The target is a type II toxin-antitoxin system RelE/ParE family toxin from Alphaproteobacteria, possibly a single domain of it.

Target sequence: MKPYRVRYRPQAEADLDAIHDWLANVASTSRADAYVDQIIAHCDSFADLPHRGTMRDDLAPGLRTTPWRKRLTIGFRVFEEVREVAVVFIAWRGRNIDDIAELD

Starting nanobody, numbered sequentially along the chain: DVQLVESGGGLVNPGGSLRLSCAASGRTFEESTMGWFRQAPGKEREFVVAINSRGFIVDAVSLEGRFTISRDNAKNTVYLQINSLRPEDTAVYYCASSPKSGYFGLSLEEKYDYWGQGTLVTVSS

Computed backbone of the complex, before any changes:
């Protein structure tokens, strides 16, 4: 069975940049690099098990969300016909994700 | 210096497909970030898709999965496969390169140091 391909939307890229920036300022660039690498590795794993998380069709058609390490909520969509996973946003828990989901 | 040469543009019917190529010279291609941008007549240039040295891909939401980027480090070439072409895809397509790898700025024009001259894609209406 062919795994799904994982791609990132510009909002998710900007979210990663902001997370990195914050952690580099409060800790170190080395720790920020490692943390972002871990986030990306986790998102890339959606290729093997894409139908995870909580369905949030109430926010946007096809949207799924999943928590990561109690700190982040990852929003993504699964496109069955092209077998792709699109990571739409990566937000701190408690952030209003309604506005972020509408950017998709 | 780095030179980027796009090819593969042309006139196509709606629903058709094209494969654009961007050949790079004068630098270590496999460490660079490669991106595609496009500019329709009378519009600002917009981001299409990019890939870094590790295979991390960022793409614009409006493309709806119709655009696929790939890179061939042995040939110093990046490709853009465009499927299900629509009249609004008519534009000059530009290849861009940054020597900085990483996960940030792939969608931003200011991160790219080198640009090709572009290849025209026309989708008949």
């Amino acid at each position: 069975m062919k795994p799904y391909r994982v791609r990132y939307r510009p909002q998710a890229e900007a979210d990663l940049d902001a997370i990195h920036d914050w952690l580099a300022n409060v800790a170190s660039t080395s720790r920020a690099d490692a943390y972002v690498d871990q986030i990306i590795a986790h998102c890339d794993s959606f290729a093997d098990l894409p139908h995870r998380g909580t369905m949030r069709d109430d926010l946007a058609p096809g949207l799924r969300t999943t928590p990561w390490r109690k700190r982040l909520t990852i929003g993504f969509r699964v496109f069955e016909e092209v077998r792709e996973v699109a990571v739409v946003f990566i937000a701190w828990r408690g952030r209003n994700i309604d506005d972020i989901a509408e950017l998709d | 210096d780095v030179q980027l040469v796009e090819s593969g543009g042309g006139l196509v019917n709606p629903g058709g497909s094209l494969r654009l190529s961007c050949a790079a010279s004068g630098r270590t291609f496999e460490e660079s970030t490669m991106g595609w941008f496009r500019q329709a007549p009378g519009k600002e240039r917009e981001f299409v898709v990019a890939i870094n040295s590790r295979g991390f891909i960022v793409d614009a939401v409006s493309l709806e999965g119709r655009f696929t980027i790939s890179r061939d480090n042995a040939k110093n070439t990046v490709y853009l496969q465009i499927n299900s072409l629509r009249p609004e895809d008519t534009a000059v397509y530009y290849c861009a390169s940054s020597p900085k790898s990483g996960y940030f700025g792939l969608s931003l024009e200011e991160k790219y140091d080198y640009w090709g001259q572009g290849t025209l894609v026309t989708v008949s209406s």

All structures and effects described here are computed predictions, not measurements, and real binding may differ.

The first candidate makes two changes to the nanobody: arginine 54 to lysine in CDR2, and tyrosine 103 to histidine in CDR3. Arg54 forms a salt bridge with the target's Asp37, while Tyr103 hydrogen-bonds to that aspartate and rests against the target's Val36 and Ile40. On this prediction, the pair would leave binding about the same. Lys54 finds no lasting partner and His103 keeps only Ile40, so the Asp37 contacts appear dispensable here. The starting design remains the template, the best design so far, on which each candidate is built.

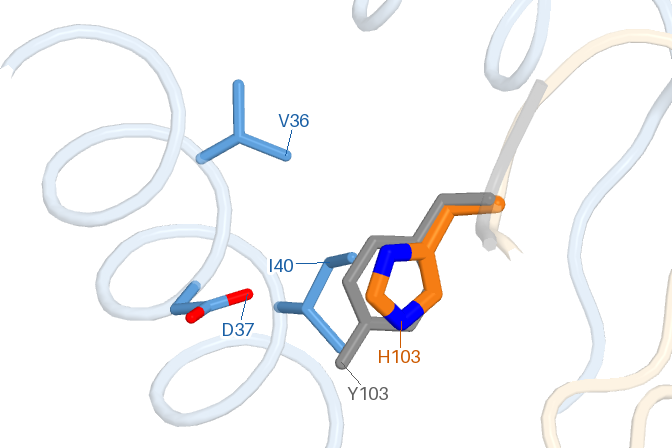
Tyrosine 103 to histidine beside Val36, Asp37 and Ile40, with the old side chain gray, the new one orange and target residues blue. Each close-up shows one of several predicted models, with close polar atoms joined by dashes; the text goes by what most predictions agree on, which may be fewer bonds.

Next comes tyrosine 103 to isoleucine, replacing the ring that touches the target's Val36, Asp37 and Ile40. Introduced into the template, it produces a predicted loss in binding. Isoleucine keeps only Ile40, as histidine did, but neighbors suffer too: Arg54 loses its salt bridge, Phe104 leaves the target's Val36, and Ser107 loses a backbone hydrogen bond to the target's Glu13. A flat ring may support this loop better than a branched side chain.

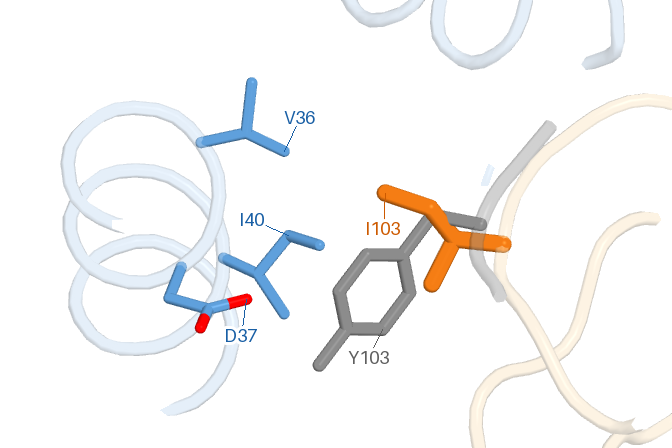
Tyrosine 103 to isoleucine, with the target's Val36, Asp37 and Ile40.

Leucine 108 to lysine alters a CDR3 residue with no stable target contact. For this variant, predicted binding improves. The lysine makes no stable contact either, so the interface does not explain the gain, though a positive charge might suit the acidic target surface that CDR3 faces. Lys108 joins the template.

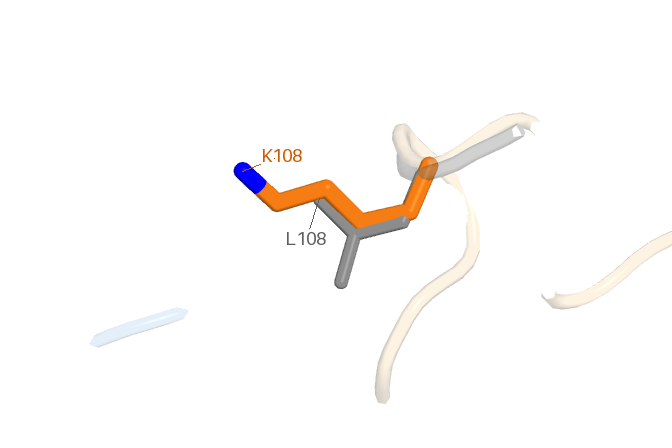
Leucine 108 to lysine, with no target residue close enough to draw.

Serine 98 to arginine concerns another CDR3 position that does not engage the target. On this prediction, it would make binding stronger. Arg98 also stays out of contact, but the nanobody's Thr68 gains a hydrogen bond to the target's Arg5. Any benefit is presumably indirect, through loop shape or overall charge. Arg98 is carried forward.

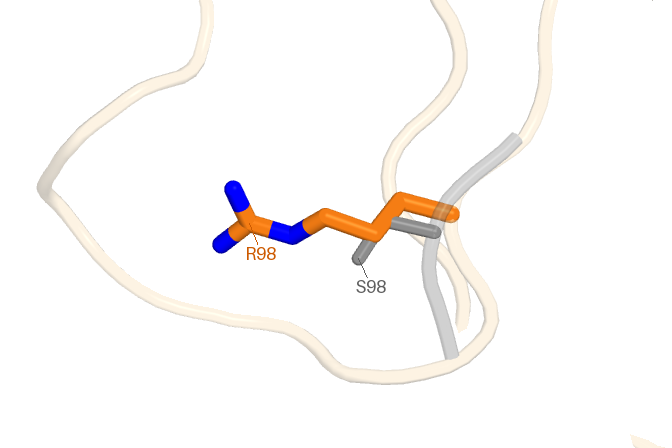
Serine 98 to arginine, with no target residue within drawing range.

In phenylalanine 104 to asparagine, the outgoing CDR3 ring lies against the target's Leu16, Asp17, His20 and Val36, all helical residues. The change produces a predicted loss in binding. Asparagine touches only Asp17, and is probably too small and polar to cover the hydrophobic leucine and valine.

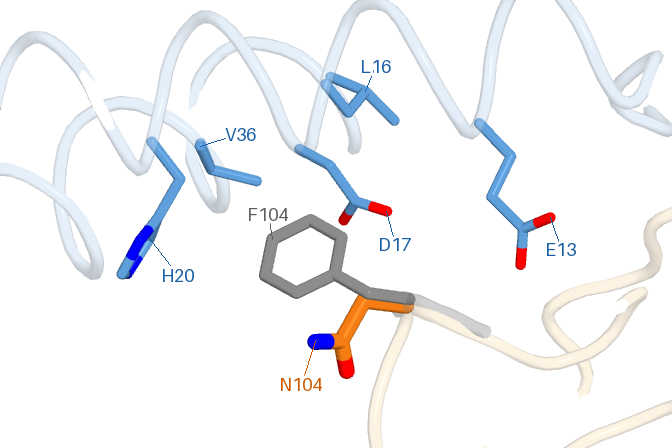
Phenylalanine 104 to asparagine, with the target's Glu13, Leu16, Asp17, His20 and Val36.

Glycine 105 to leucine adds a side chain where the CDR3 backbone hydrogen-bonds to the target's Glu13. Binding probably deteriorates sharply. That backbone bond survives, while the bond between Thr68 and the target's Arg5 disappears. Leucine gains no contact, and a greasy, branched group may sit poorly beside the target's charged Glu13 and Asp17.

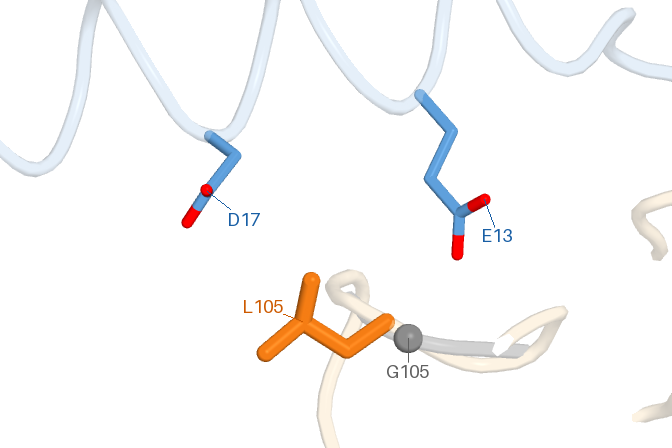
Glycine 105 to leucine, near the target's Glu13 and Asp17.

Serine 53 to alanine removes a hydroxyl from a CDR2 residue with no lasting target contact. On this prediction, binding would be essentially no different. Alanine makes no contact either, suggesting that the hydroxyl matters little. The template keeps its serine.

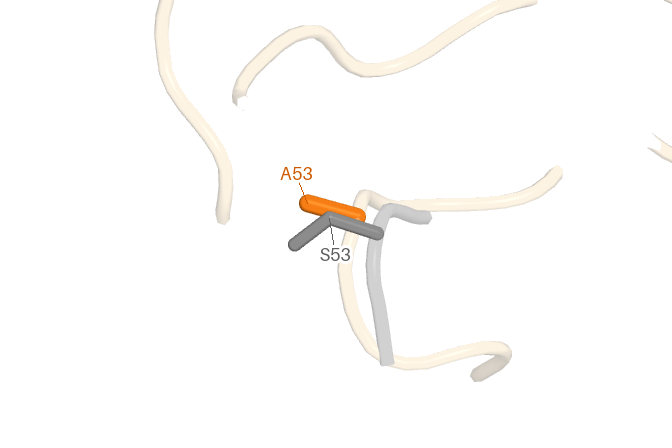
Serine 53 to alanine, with no target residue near enough to show.

The next candidate combines lysine 108 to glutamate with lysine 111 to phenylalanine, at CDR3 positions that do not engage the target. Together they produce a predicted loss in binding. Neither new residue makes a steady contact. Trading two positive charges for a negative charge and a ring could be unfavorable near an acidic surface, but the two effects cannot be separated.

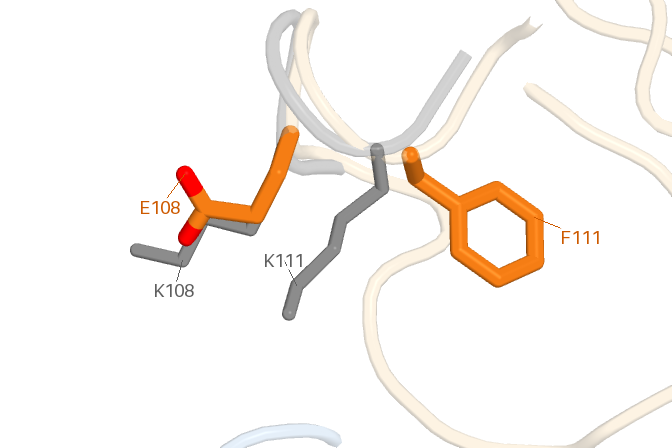
Lysine 108 to glutamate and lysine 111 to phenylalanine, with no target residue close enough to draw.

Serine 107 to lysine replaces a small CDR3 residue that sits against the target's Pro10 and hydrogen-bonds to Glu13 through both backbone and side chain. For this variant, binding probably deteriorates severely. Lysine holds none of these contacts, and the nanobody shifts on the target. Its Ile57 loses the target's Arg7 and Tyr8, and Val58 loses Tyr8, while Arg54 picks up the target's Asp33 and Phe56 picks up Glu13. A long side chain apparently cannot replace serine's close fit, even with a charge that complements glutamate.

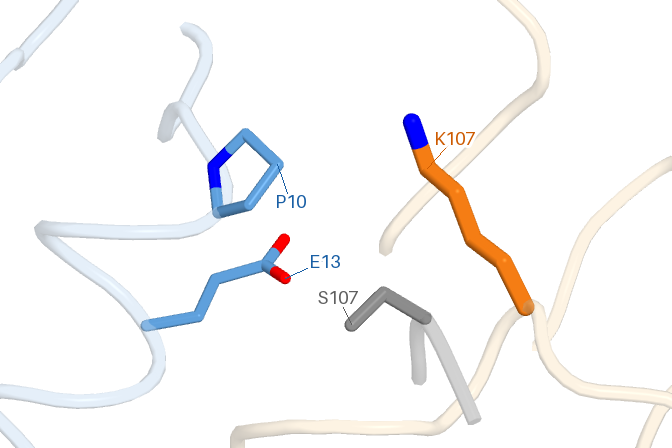
Serine 107 to lysine, with the target's Pro10 and Glu13.

Glycine 105 to lysine is now paired with lysine 111 to serine. Gly105 offers only its backbone bond to the target's Glu13, and Lys111 has no stable partner. On this prediction, the pair would make binding stronger. Lys105 preserves the backbone bond and adds a salt bridge to the target's Asp17. Ser111 makes no contact, and Thr68 loses its bond to the target's Arg5. The salt bridge is a plausible cause, since leucine could offer nothing similar, but Ser111 may contribute. Both changes enter the template.

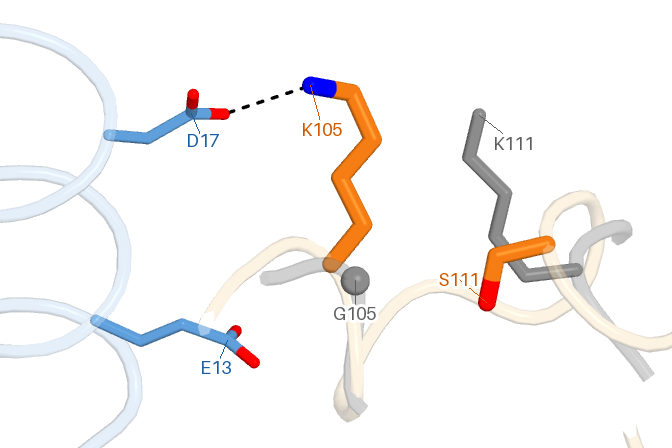
Glycine 105 to lysine and lysine 111 to serine, with the target's Glu13 and Asp17.

Another candidate joins valine 58 to isoleucine with lysine 105 to arginine. Val58, in CDR2, nestles against the target's Tyr8, Pro10 and Glu13, while Lys105 bonds to Glu13 and Asp17. Introduced into the template, the pair produces a large predicted loss in binding. Ile58 touches the same three residues, and Arg105 keeps the backbone bond but forms no salt bridge. Crowding at 58, the missing bridge, or both could be responsible.

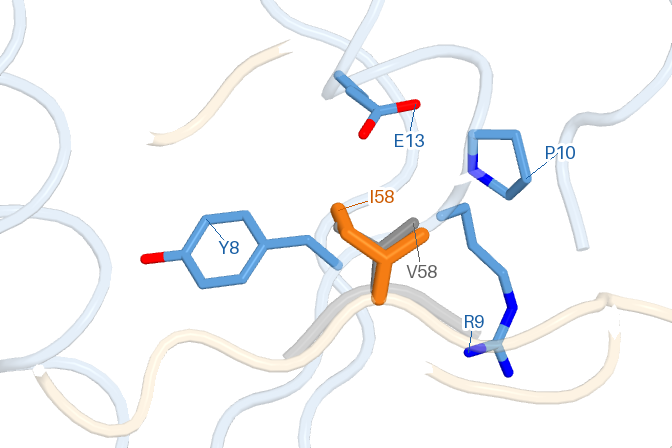
Valine 58 to isoleucine, with the target's Tyr8, Arg9, Pro10 and Glu13.

Valine 58 to phenylalanine puts a ring at that same spot by the target's Tyr8, Pro10 and Glu13. Predicted binding deteriorates drastically. The nanobody no longer has a reliable placement, so no new contacts can be read. The space probably accommodates little more than valine.

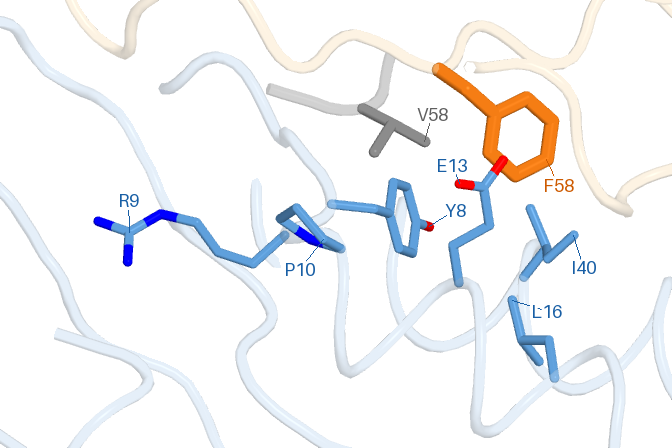
Valine 58 to phenylalanine, with the target's Tyr8, Arg9, Pro10, Glu13, Leu16 and Ile40.

Leucine 106 to valine shortens a CDR3 residue that meets the target only through a backbone hydrogen bond to Glu13. On this prediction, it would make binding weaker. The bond persists, so the contacts offer no explanation. Valine branches closer to the backbone and may strain the loop.

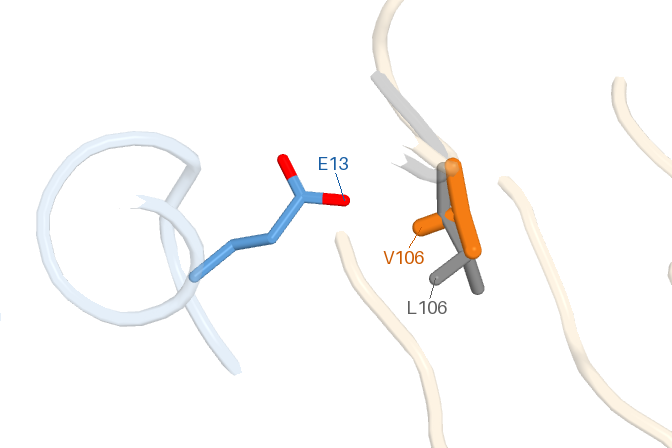
Leucine 106 to valine, beside the target's Glu13.

Arginine 98 to serine and lysine 105 to glycine restore two starting residues. Arg98 has no target partner, whereas Lys105 bonds to the target's Glu13 and Asp17. Together they produce a predicted loss in binding. Gly105 retains the backbone bond but cannot bridge to Asp17, and Ser98 makes no contact. This fits the earlier gains without showing how much each position supplies.

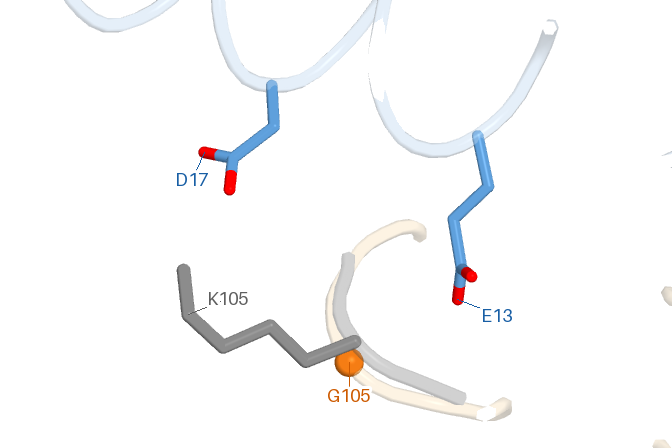
Lysine 105 to glycine, with the target's Glu13 and Asp17.

Phenylalanine 56 to lysine replaces the CDR2 ring that lies against the target's Tyr8, Leu16 and Ile40. For this variant, binding probably deteriorates greatly. No dependable arrangement of the complex emerges. The likely reason is that this hydrophobic patch needs a nonpolar partner, and burying a charge there is costly.

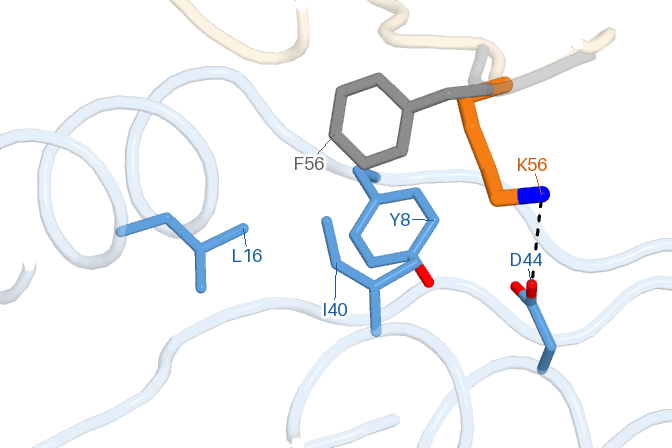
Phenylalanine 56 to lysine, with the target's Tyr8, Leu16, Ile40 and Asp44.

Phenylalanine 104 to glutamine returns to the ring covering the target's Leu16, Asp17, His20 and Val36. On this prediction, it would weaken binding. Glutamine touches Asp17 and His20 and hydrogen-bonds to the latter, but misses Leu16 and Val36. Nearby, Tyr103, Lys105 and Ser107 lose their respective contacts with the target's Asp37, Asp17 and Pro10. One new hydrogen bond seems poor compensation for a ring that may also steady the loop.

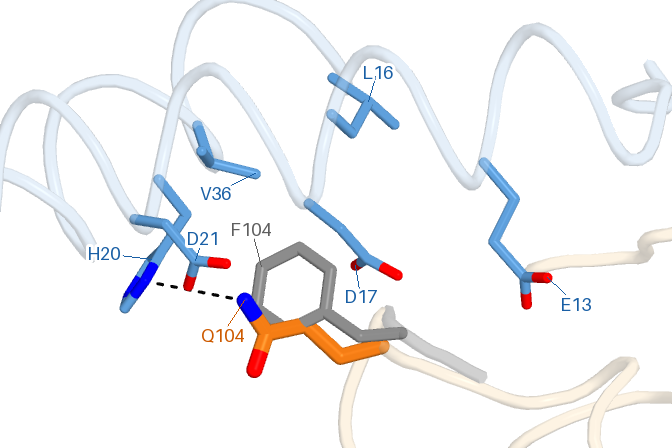
Phenylalanine 104 to glutamine, with the target's Glu13, Leu16, Asp17, His20, Asp21 and Val36.

Arginine 54 to asparagine comes with phenylalanine 104 to isoleucine, replacing both the salt bridge partner of the target's Asp37 and that same ring. The pair produces a large predicted loss in binding. Asn54 has no lasting contact, and Ile104 reaches only the target's Asp17 and His20. Tyr103 loses its hydrogen bond and Lys105 its salt bridge. Hydrophobicity alone may be insufficient at 104, although the change at 54 could share the blame.

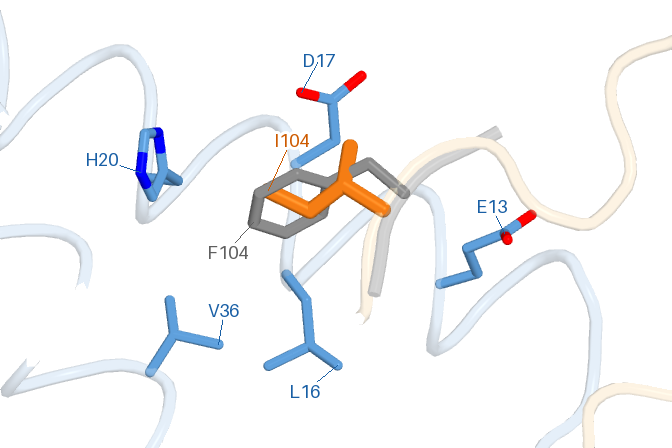
Phenylalanine 104 to isoleucine, with the target's Glu13, Leu16, Asp17, His20 and Val36.

Phenylalanine 104 to histidine is combined with serine 107 to histidine. The old ring spans the target's Leu16, Asp17, His20 and Val36, and the serine meets Pro10 and Glu13. For this variant, binding probably deteriorates. His104 touches only Asp17, while His107 keeps Pro10 and one hydrogen bond to Glu13 but loses the backbone bond. Tyr103 and Lys105 again lose their bonds to the target's aspartates. The smaller, more polar ring at 104 may be at fault, but neither change is isolated.

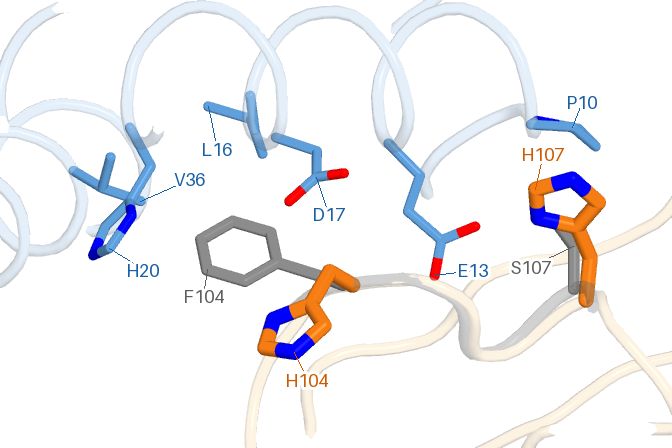
Phenylalanine 104 to histidine and serine 107 to histidine, with the target's Pro10, Glu13, Leu16, Asp17, His20 and Val36.

The best design overall carries serine 98 to arginine, glycine 105 to lysine, leucine 108 to lysine and lysine 111 to serine. It is predicted to bind far better than the starting nanobody, with a confidently modelled interface.

Final sequence: DVQLVESGGGLVNPGGSLRLSCAASGRTFEESTMGWFRQAPGKEREFVVAINSRGFIVDAVSLEGRFTISRDNAKNTVYLQINSLRPEDTAVYYCASRPKSGYFKLSKEESYDYWGQGTLVTVSS

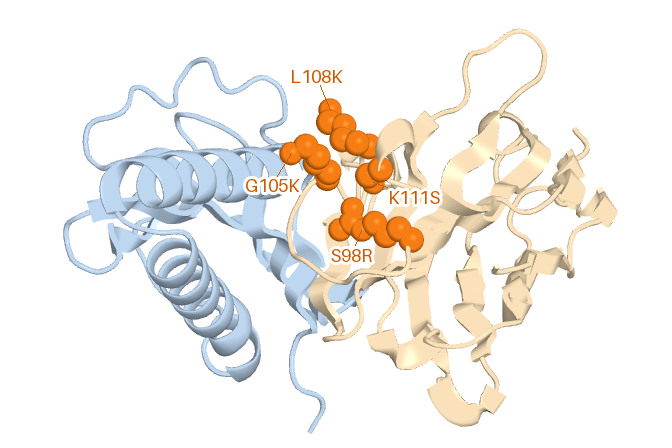
The final complex, with the target pale blue, the nanobody pale orange and side chains that differ from the start as orange spheres.

Against this target, the predictions favor two hydrophobic anchors: Phe56 on the target's Tyr8, Leu16 and Ile40, and Phe104 on its Leu16, Asp17, His20 and Val36. They also favor a compact valine at 58 and a ring at 103. The nanobody's Ile57 and Asp59 pair their backbones with the target's strand at Tyr8, and Asp59 forms a salt bridge with Arg9, though neither position was varied.

On the acidic helix, the favored arrangement has the backbone of nanobody residues 105 to 107 bonded to the target's Glu13, with leucine at 106, a small serine at 107 and lysine at 105 reaching the target's Asp17. Arg98 and Lys108 appear to help without direct contact. The predictions argue against polar replacements for either phenylalanine, extra bulk at 58, leucine at 105 and lysine at 107.